# Designing a minibinder for a BFN domain-containing protein

Our target is a BFN domain-containing protein from Eubacteriales.

Target sequence: MRVVVHEGNLRLRLPIPLRLASLAVNLVPEVAFVKMRESVPEPFRELLTKESFKVIVRDCVSVLRQYKGLEIVHVEAKDGTYVSIRI

Starting binder: MSREEKEELKREQEEKFHEEFKEEIEERKRSLEENGETVNSEGAYFAHDLVVDQFWEKLYEMKQNQ

Predicted complex (target, then binder):
């Protein structure tokens, strides 16, 4: 994931490896995980544990990596300053 | 629960996730446009569709192996 900020002569690039996102699941607070489980309907809710969530996130990241370079967001101000976020 | 009922439940929840995501994205776009900024978020919708599809495919697979 790359975040680009372009303001006049100032350019900022922040490369963020997507694989680190799957490791960050271990840092998810228990409350946030529980709230996410509540978004899932009853027949599937019990299948969503911290362990299965790690697997799902890993699989989702793997799918997103197939589209490396896709611009997710492009925000441009009137003066030509812009922010671009790419996978 | 029949296979048809499981697939319909999956589709209904996918639609719900997509609508909630759309509401959040359009709200942020509106706020930025009120400040005079131009926003392109088509890639975010595409990425969201991929993630939601993978999320439910995995859940459905785990349910069938239960």
């Amino acid at each position: 994931m790359r975040v680009v900020v372009h303001e006049g002569n100032l350019r900022l690039r922040l490369p963020i490896p997507l694989r680190l996102a799957s490791l960050a699941v271990n840092l998810v607070p228990e409350v946030a995980f529980v709230k996410m489980r509540e978004s899932v309907p009853e027949p599937f809710r019990e299948l969503l544990t911290k362990e299965s969530f790690k697997v799902i996130v890993r699989d989702c990241v793997s799918v997103l990596r197939q589209y490396k370079g896709l611009e997710i967001v492009h925000v441009e101000a009137k003066d030509g300053t812009y922010v671009s976020i790419r996978i | 629960m029949s296979r048809e009922e499981k697939e319909e439940l999956k589709r209904e929840q996918e639609e719900k996730f997509h609508e909630e995501f759309k509401e959040e994205i359009e709200e942020r776009k509106r706020s930025l446009e009120e400040n005079g900024e131009t926003v392109n978020s088509e890639g975010a919708y595409f990425a969201h569709d991929l993630v939601v599809d993978q999320f439910w495919e995995k859940l459905y697979e785990m349910k069938q192996n239960q």

Every structure and outcome here is computed rather than measured.

## Around the strand and the two helices

We begin with binder Ser41 to Val, which seems to help binding in the predictions. Serine, in the loop after the binder's strand, only grazes target Ile72, while valine also brushes target Val73. A small hydrophobic side chain probably suits these neighbors better, though the contacts remain light. This mutant becomes our reference, the design to beat.

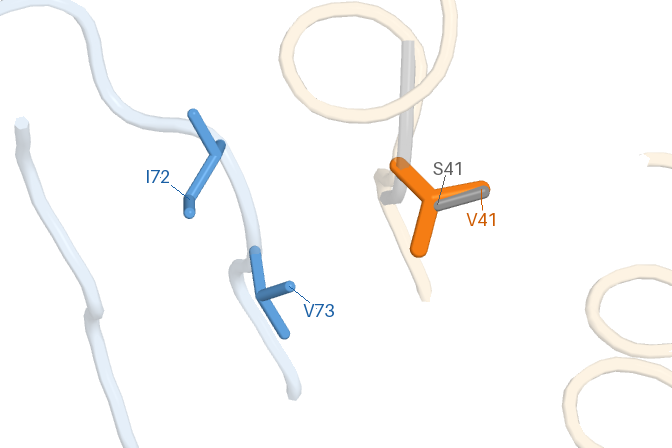
Ser41 to Val, with the old side chain gray, the new one orange, and target Ile72 and Val73 blue. Each close-up shows one of several predicted models, with close polar atoms joined by dashes; some don't hold up in repeat predictions, and the text doesn't count them.

Trp56 to Phe, in the binder's second helix, is expected to leave the complex about as strong as before. Tryptophan rests against target Val40, Pro41 and Phe44, whereas the smaller ring just reaches Pro41. Apparently the full tryptophan surface is dispensable here, but with nothing gained, we keep the reference.

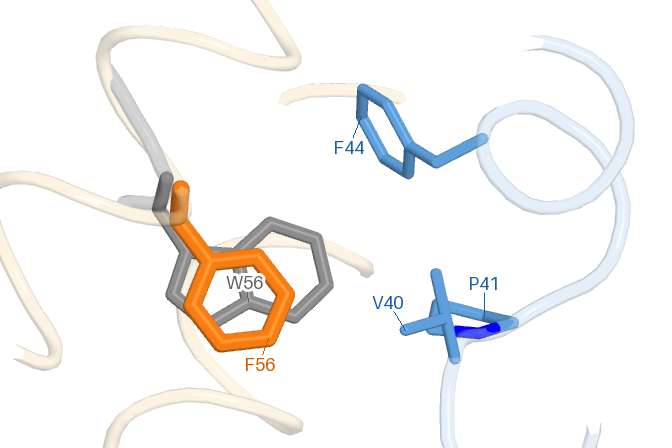
Trp56 to Phe beside target Val40, Pro41 and Phe44.

Now we combine Leu9 to Ile with Glu37 to Phe, and estimated affinity is higher than the reference's. In the first helix, leucine meets target Pro41, Pro43 and Phe44, while isoleucine here keeps only Phe44. In the loop before the strand, Phe37 inherits glutamate's partners, target Val75 and Ala77. A ring plausibly suits that nonpolar patch better than a charge, although we cannot divide the credit. Both mutations go forward.

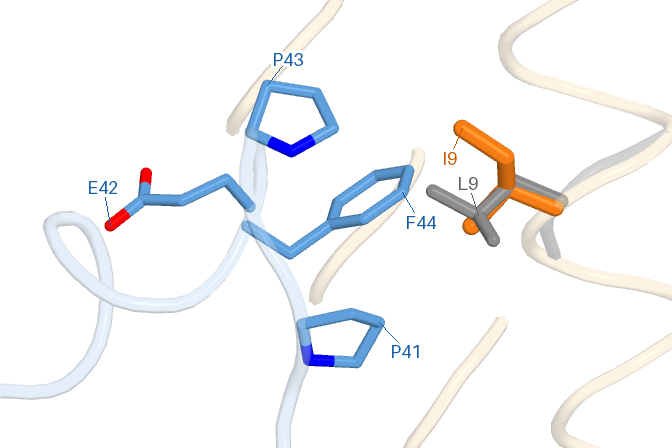
Leu9 to Ile beside the target loop from Pro41 to Phe44.

With Val39 to Asn and Gln54 to Ile, the binder is expected to bind far less tightly. In the reference, the strand's Val39 lies against target Val75, and Gln54 in the second helix meets target Asp59, Cys60 and Val63. The mutant cannot be placed reliably, so its contacts are unknown. Putting a polar group against valine, or removing one beside aspartate, could each be costly. We keep neither.

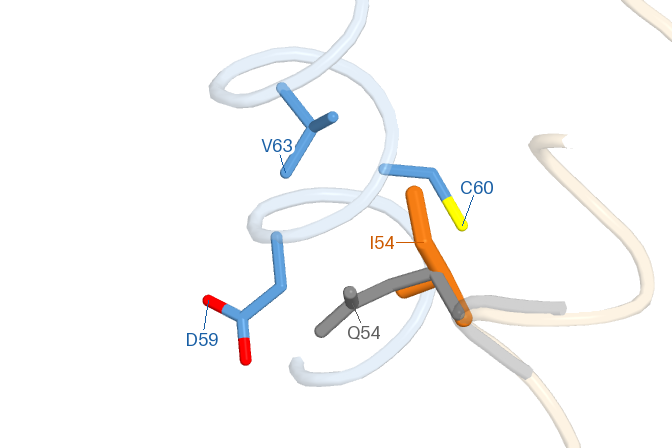
Gln54 to Ile with target Asp59, Cys60 and Val63.

As a result of Phe55 to Trp and Trp56 to Leu, much predicted affinity is lost. Binder Phe55 normally nestles among target Val40, Leu48 and Ile56, while its neighbor covers target Val40, Pro41 and Phe44. No dependable arrangement emerges for the mutant. The larger ring may crowd the first site, or leucine may fill the second poorly. The reference stands.

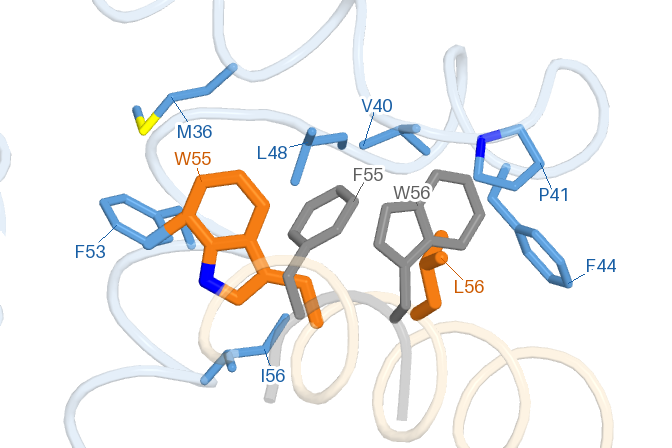
Phe55 to Trp and Trp56 to Leu among target residues including Val40, Pro41, Phe44, Leu48 and Ile56.

In the first helix, Phe17 to Met together with Arg28 to Phe seems to help computed binding. Position 17 trades a glancing contact with target Ser39 for one with target Met36. Arg28 has no consistent partner, but phenylalanine settles against target Val73, and elsewhere binder Lys6 and Leu59 pick up target Pro43 and Leu47, respectively. Broader hydrophobic coverage is a likely explanation for the pair's effect. This mutant is our new reference.

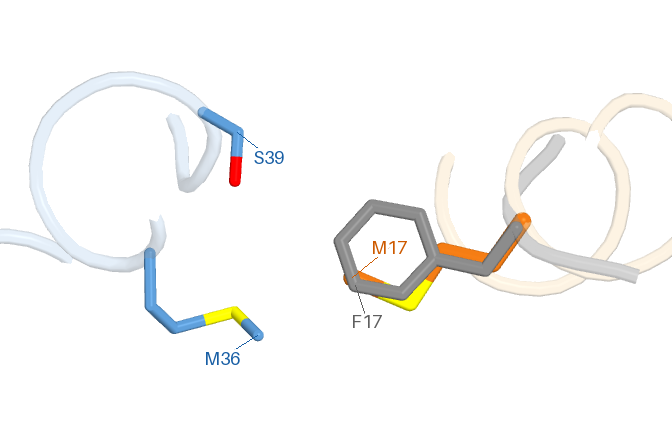
Phe17 to Met near target Met36 and Ser39.

## The strand pairing and the start of the second helix

Asn40 to Arg with Trp56 to Leu is expected to weaken the complex greatly. In the reference, Asn40 makes a backbone hydrogen bond with target His74, and Trp56 leans on target Phe44. Where the mutant sits is uncertain, and we discard it. Leu56 has now appeared in two unfavorable pairs, which makes it a suspect without isolating its effect.

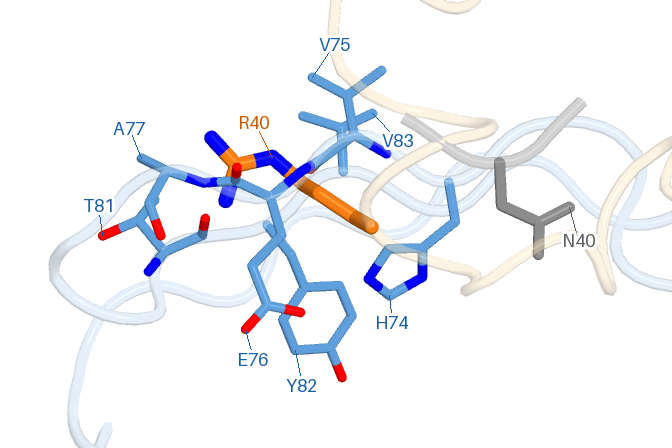
Asn40 to Arg, overlaid on the earlier design's pose, with target residues including His74, Val75 and Glu76.

For Ala44 to Pro with Phe46 to Ser, estimated affinity is far below the reference's. Binder Ala44 bonds through its backbone to target Ile72, and Phe46 lies against target Tyr67 and Leu70. We have no trustworthy mutant complex, but chemistry suggests two hazards: proline restricts the backbone and lacks an amide hydrogen, and serine gives up the aromatic surface. Neither is retained.

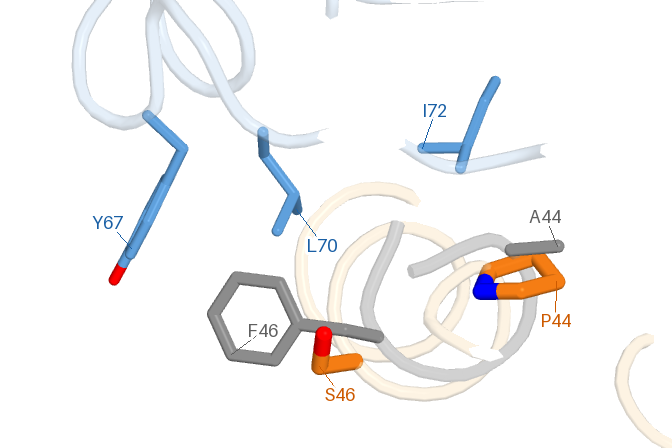
Ala44 to Pro and Phe46 to Ser with target Tyr67, Leu70 and Ile72.

With Thr38 to Tyr alone, we expect much looser binding. Threonine pairs its backbone with target Glu76, while the mutant has no convincing placement. Why would a side chain matter to a backbone bond? Perhaps beta-branched threonine helps hold this short strand in shape, or tyrosine is too bulky. Thr38 stays.

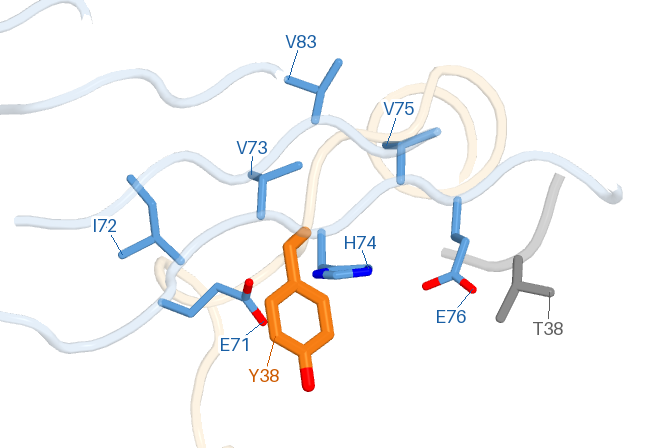
Thr38 to Tyr, overlaid on the earlier design's pose, with target Glu71 through Glu76 and Val83.

With Gly43 to Ser, predicted affinity is essentially neither gained nor lost. Glycine skims target Leu70, Glu71 and Ile72, and serine sits more snugly on Leu70 and Ile72. Meanwhile, binder Ala44 loses its backbone bond, and Val41 takes over from Phe28 against target Val73. These changes may cancel out, and we stay with glycine.

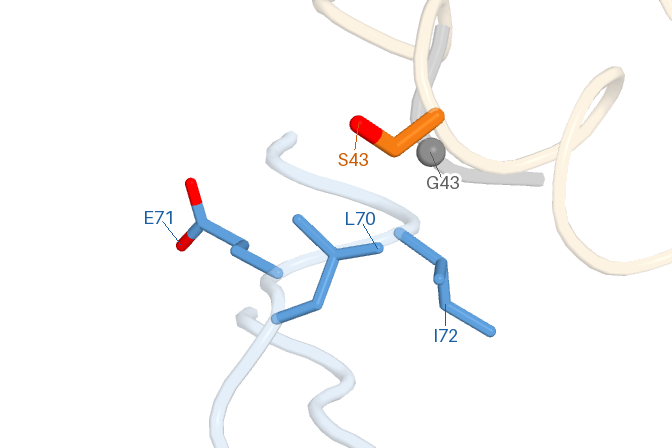
Gly43 to Ser beside target Leu70, Glu71 and Ile72.

## The helical face

Gln13 to Ile with Leu59 to Tyr seems to hurt modelled binding badly. Ile13 keeps glutamine's contact with target Pro41 and adds Phe44. Tyr59 retains target Phe44 and Leu47 but loses Leu48, while binder Phe55 comes away from target Met36 and Val40. Tyrosine may be disturbing a closely fitted hydrophobic cluster, though either mutation could contribute. We drop both.

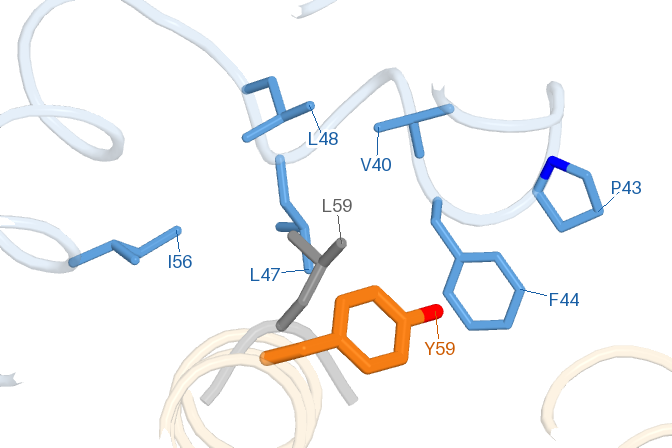
Leu59 to Tyr among target residues including Phe44, Leu47 and Leu48.

Lys10 to Tyr, in the first helix, is expected to weaken the complex. Tyrosine presses against target Phe44, which lysine hardly reaches. But binder Ile9 loses that same partner, Lys6 loses target Pro43, and Leu59 loses target Leu47. The new contact appears to displace more useful ones, so Lys10 remains.

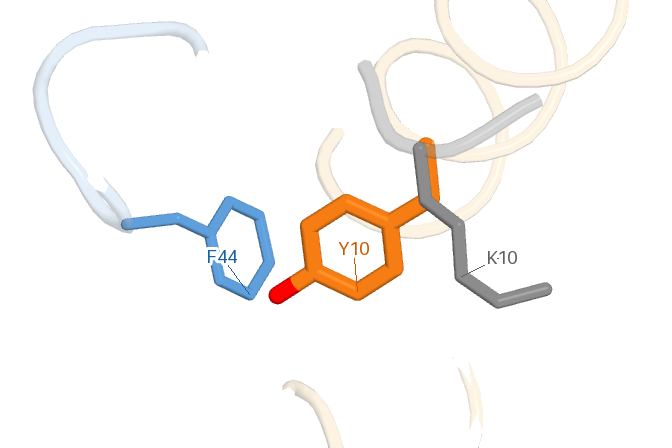
Lys10 to Tyr next to target Phe44.

The mutant combining Gly36 to Arg and Gln54 to Arg has an estimated affinity much lower than the reference's. Loop position 36 stays in faint contact with target Glu76 and Lys78. Arg54 keeps glutamine's partners and forms a salt bridge with target Asp59, but binder Lys58 loses its own bridge there, and packing around target Pro43 and Leu47 thins. The positive charges may compete, or the loop may need glycine's flexibility. The reference is unchanged.

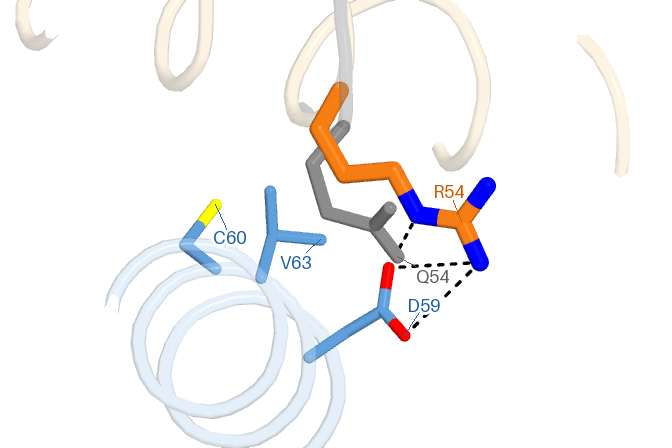
Gln54 to Arg facing target Asp59, Cys60 and Val63.

## The edges of the interface

Met17 to Val with Phe37 to Arg brings a large loss of predicted affinity. Valine gives up methionine's light touch on target Met36. Arginine still meets target Val75 but no longer covers Ala77, and binder Phe55 loses target Leu48. This fits a preference for a nonpolar ring at 37, although valine, a poorer helix former, may share the blame. We take neither forward.

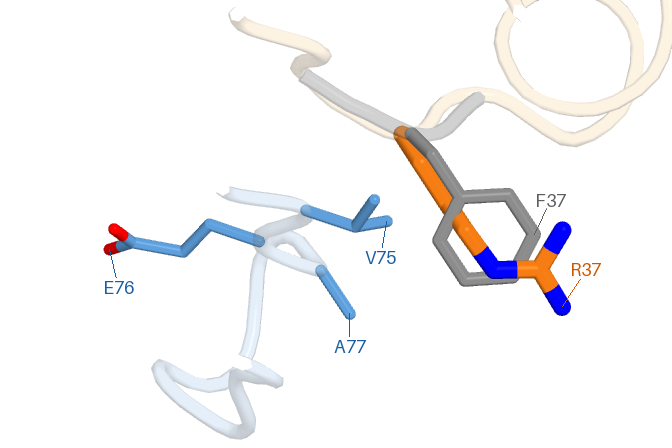
Phe37 to Arg beside target Val75, Glu76 and Ala77.

Phe37 to Met with Ala44 to Gly seems, by computation, to hurt binding severely. The original residues supply packing against target Val75 and Ala77 and the backbone bond to target Ile72. The mutant's position is too uncertain to say what survives. Methionine is more flexible than a ring, and glycine tends to loosen helices, so lost rigidity is one possible cause. We keep the reference.

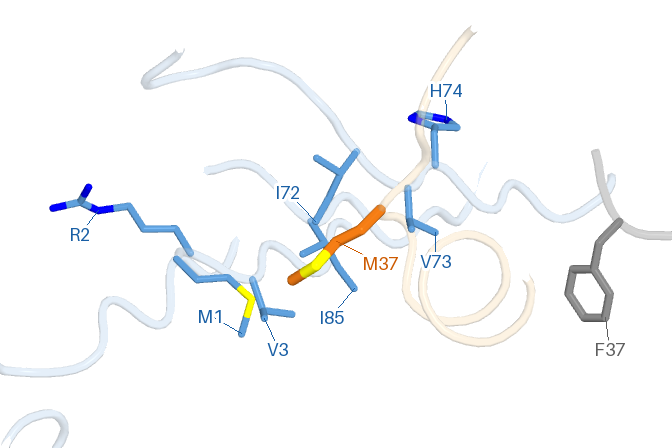
Phe37 to Met, overlaid on the earlier design's pose, with target residues including Ile72, Val73 and His74.

Asn40 to Met is expected to leave the strength of the complex roughly unchanged. The backbone bond to target His74 persists, and methionine adds side-chain packing on that histidine without evident benefit. The backbone may be what matters most at this position. We retain asparagine.

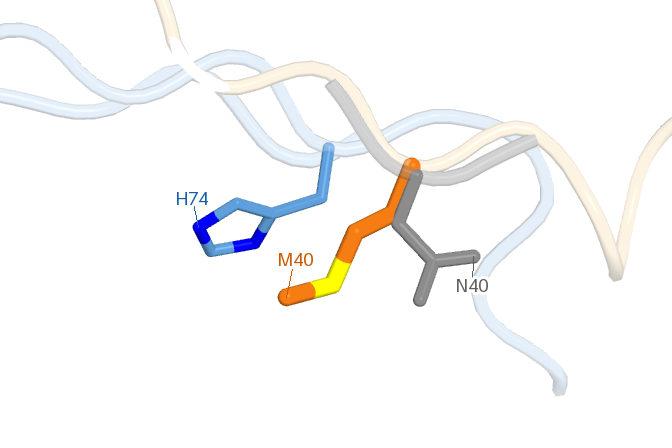
Asn40 to Met next to target His74.

With Met1 to Phe and Lys58 to Gly, the binder is expected to bind less tightly. At the binder's tip, phenylalanine keeps target Pro43 and adds Glu42. Glycine, however, forfeits the salt bridge to target Asp59 and most of the contact with target Ile56, while binder Val51, Phe55 and Leu59 each lose a partner. A less well anchored second helix probably outweighs any gain at the tip, and we set the pair aside.

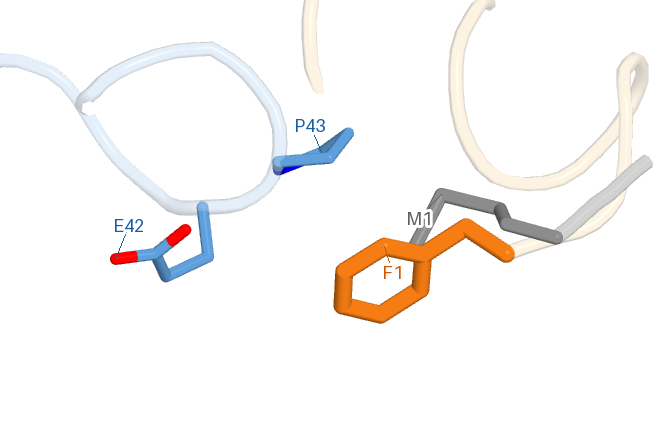
Met1 to Phe near target Glu42 and Pro43.

## The whole interface

The best design of the series carries Leu9 to Ile, Phe17 to Met, Arg28 to Phe, Glu37 to Phe and Ser41 to Val. It is predicted to bind far better than the start, and its interface is modelled with confidence.

Final binder: MSREEKEEIKREQEEKMHEEFKEEIEEFKRSLEENGFTVNVEGAYFAHDLVVDQFWEKLYEMKQNQ

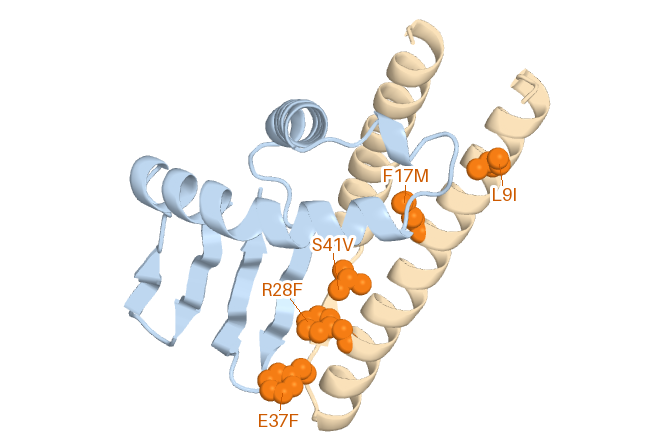
The final complex, with the target pale blue, the binder pale orange, and side chains that differ from the start as orange spheres.

So what does this target want? Along its exposed strand, the predictions favor backbone pairing flanked by hydrophobic side chains. Binder Thr38, Asn40 and Ala44 bond to target Glu76, His74 and Ile72, respectively, while binder Phe28, Leu32, Phe37 and Val39 cover target Val73, Val75 and Ala77. Valine is preferred to serine at binder position 41, and there is room for methionine at 40 or serine at 43.

Across the target's helices and its Phe44 loop, the predictions favor closely fitted nonpolar residues: binder Phe46, Leu50, Val51, Phe55, Leu59 and Met62, supported by Ile9 and either tryptophan or phenylalanine at 56. Alongside them, binder Gln54 provides a neutral polar contact, and Lys58 and Lys63 pair with target Asp59 and Glu46.

The clearest things to avoid are tyrosines at binder positions 38 and 10, each unfavorable on its own. Evidence from pairs also cautions against leucine at 56, larger rings at 55 or 59, proline or glycine at 44, and replacing Phe37, Val39, Phe46, Gln54 or Lys58. Overall, the predictions favor extending hydrophobic coverage while preserving the strand pairing and the second helix's packing.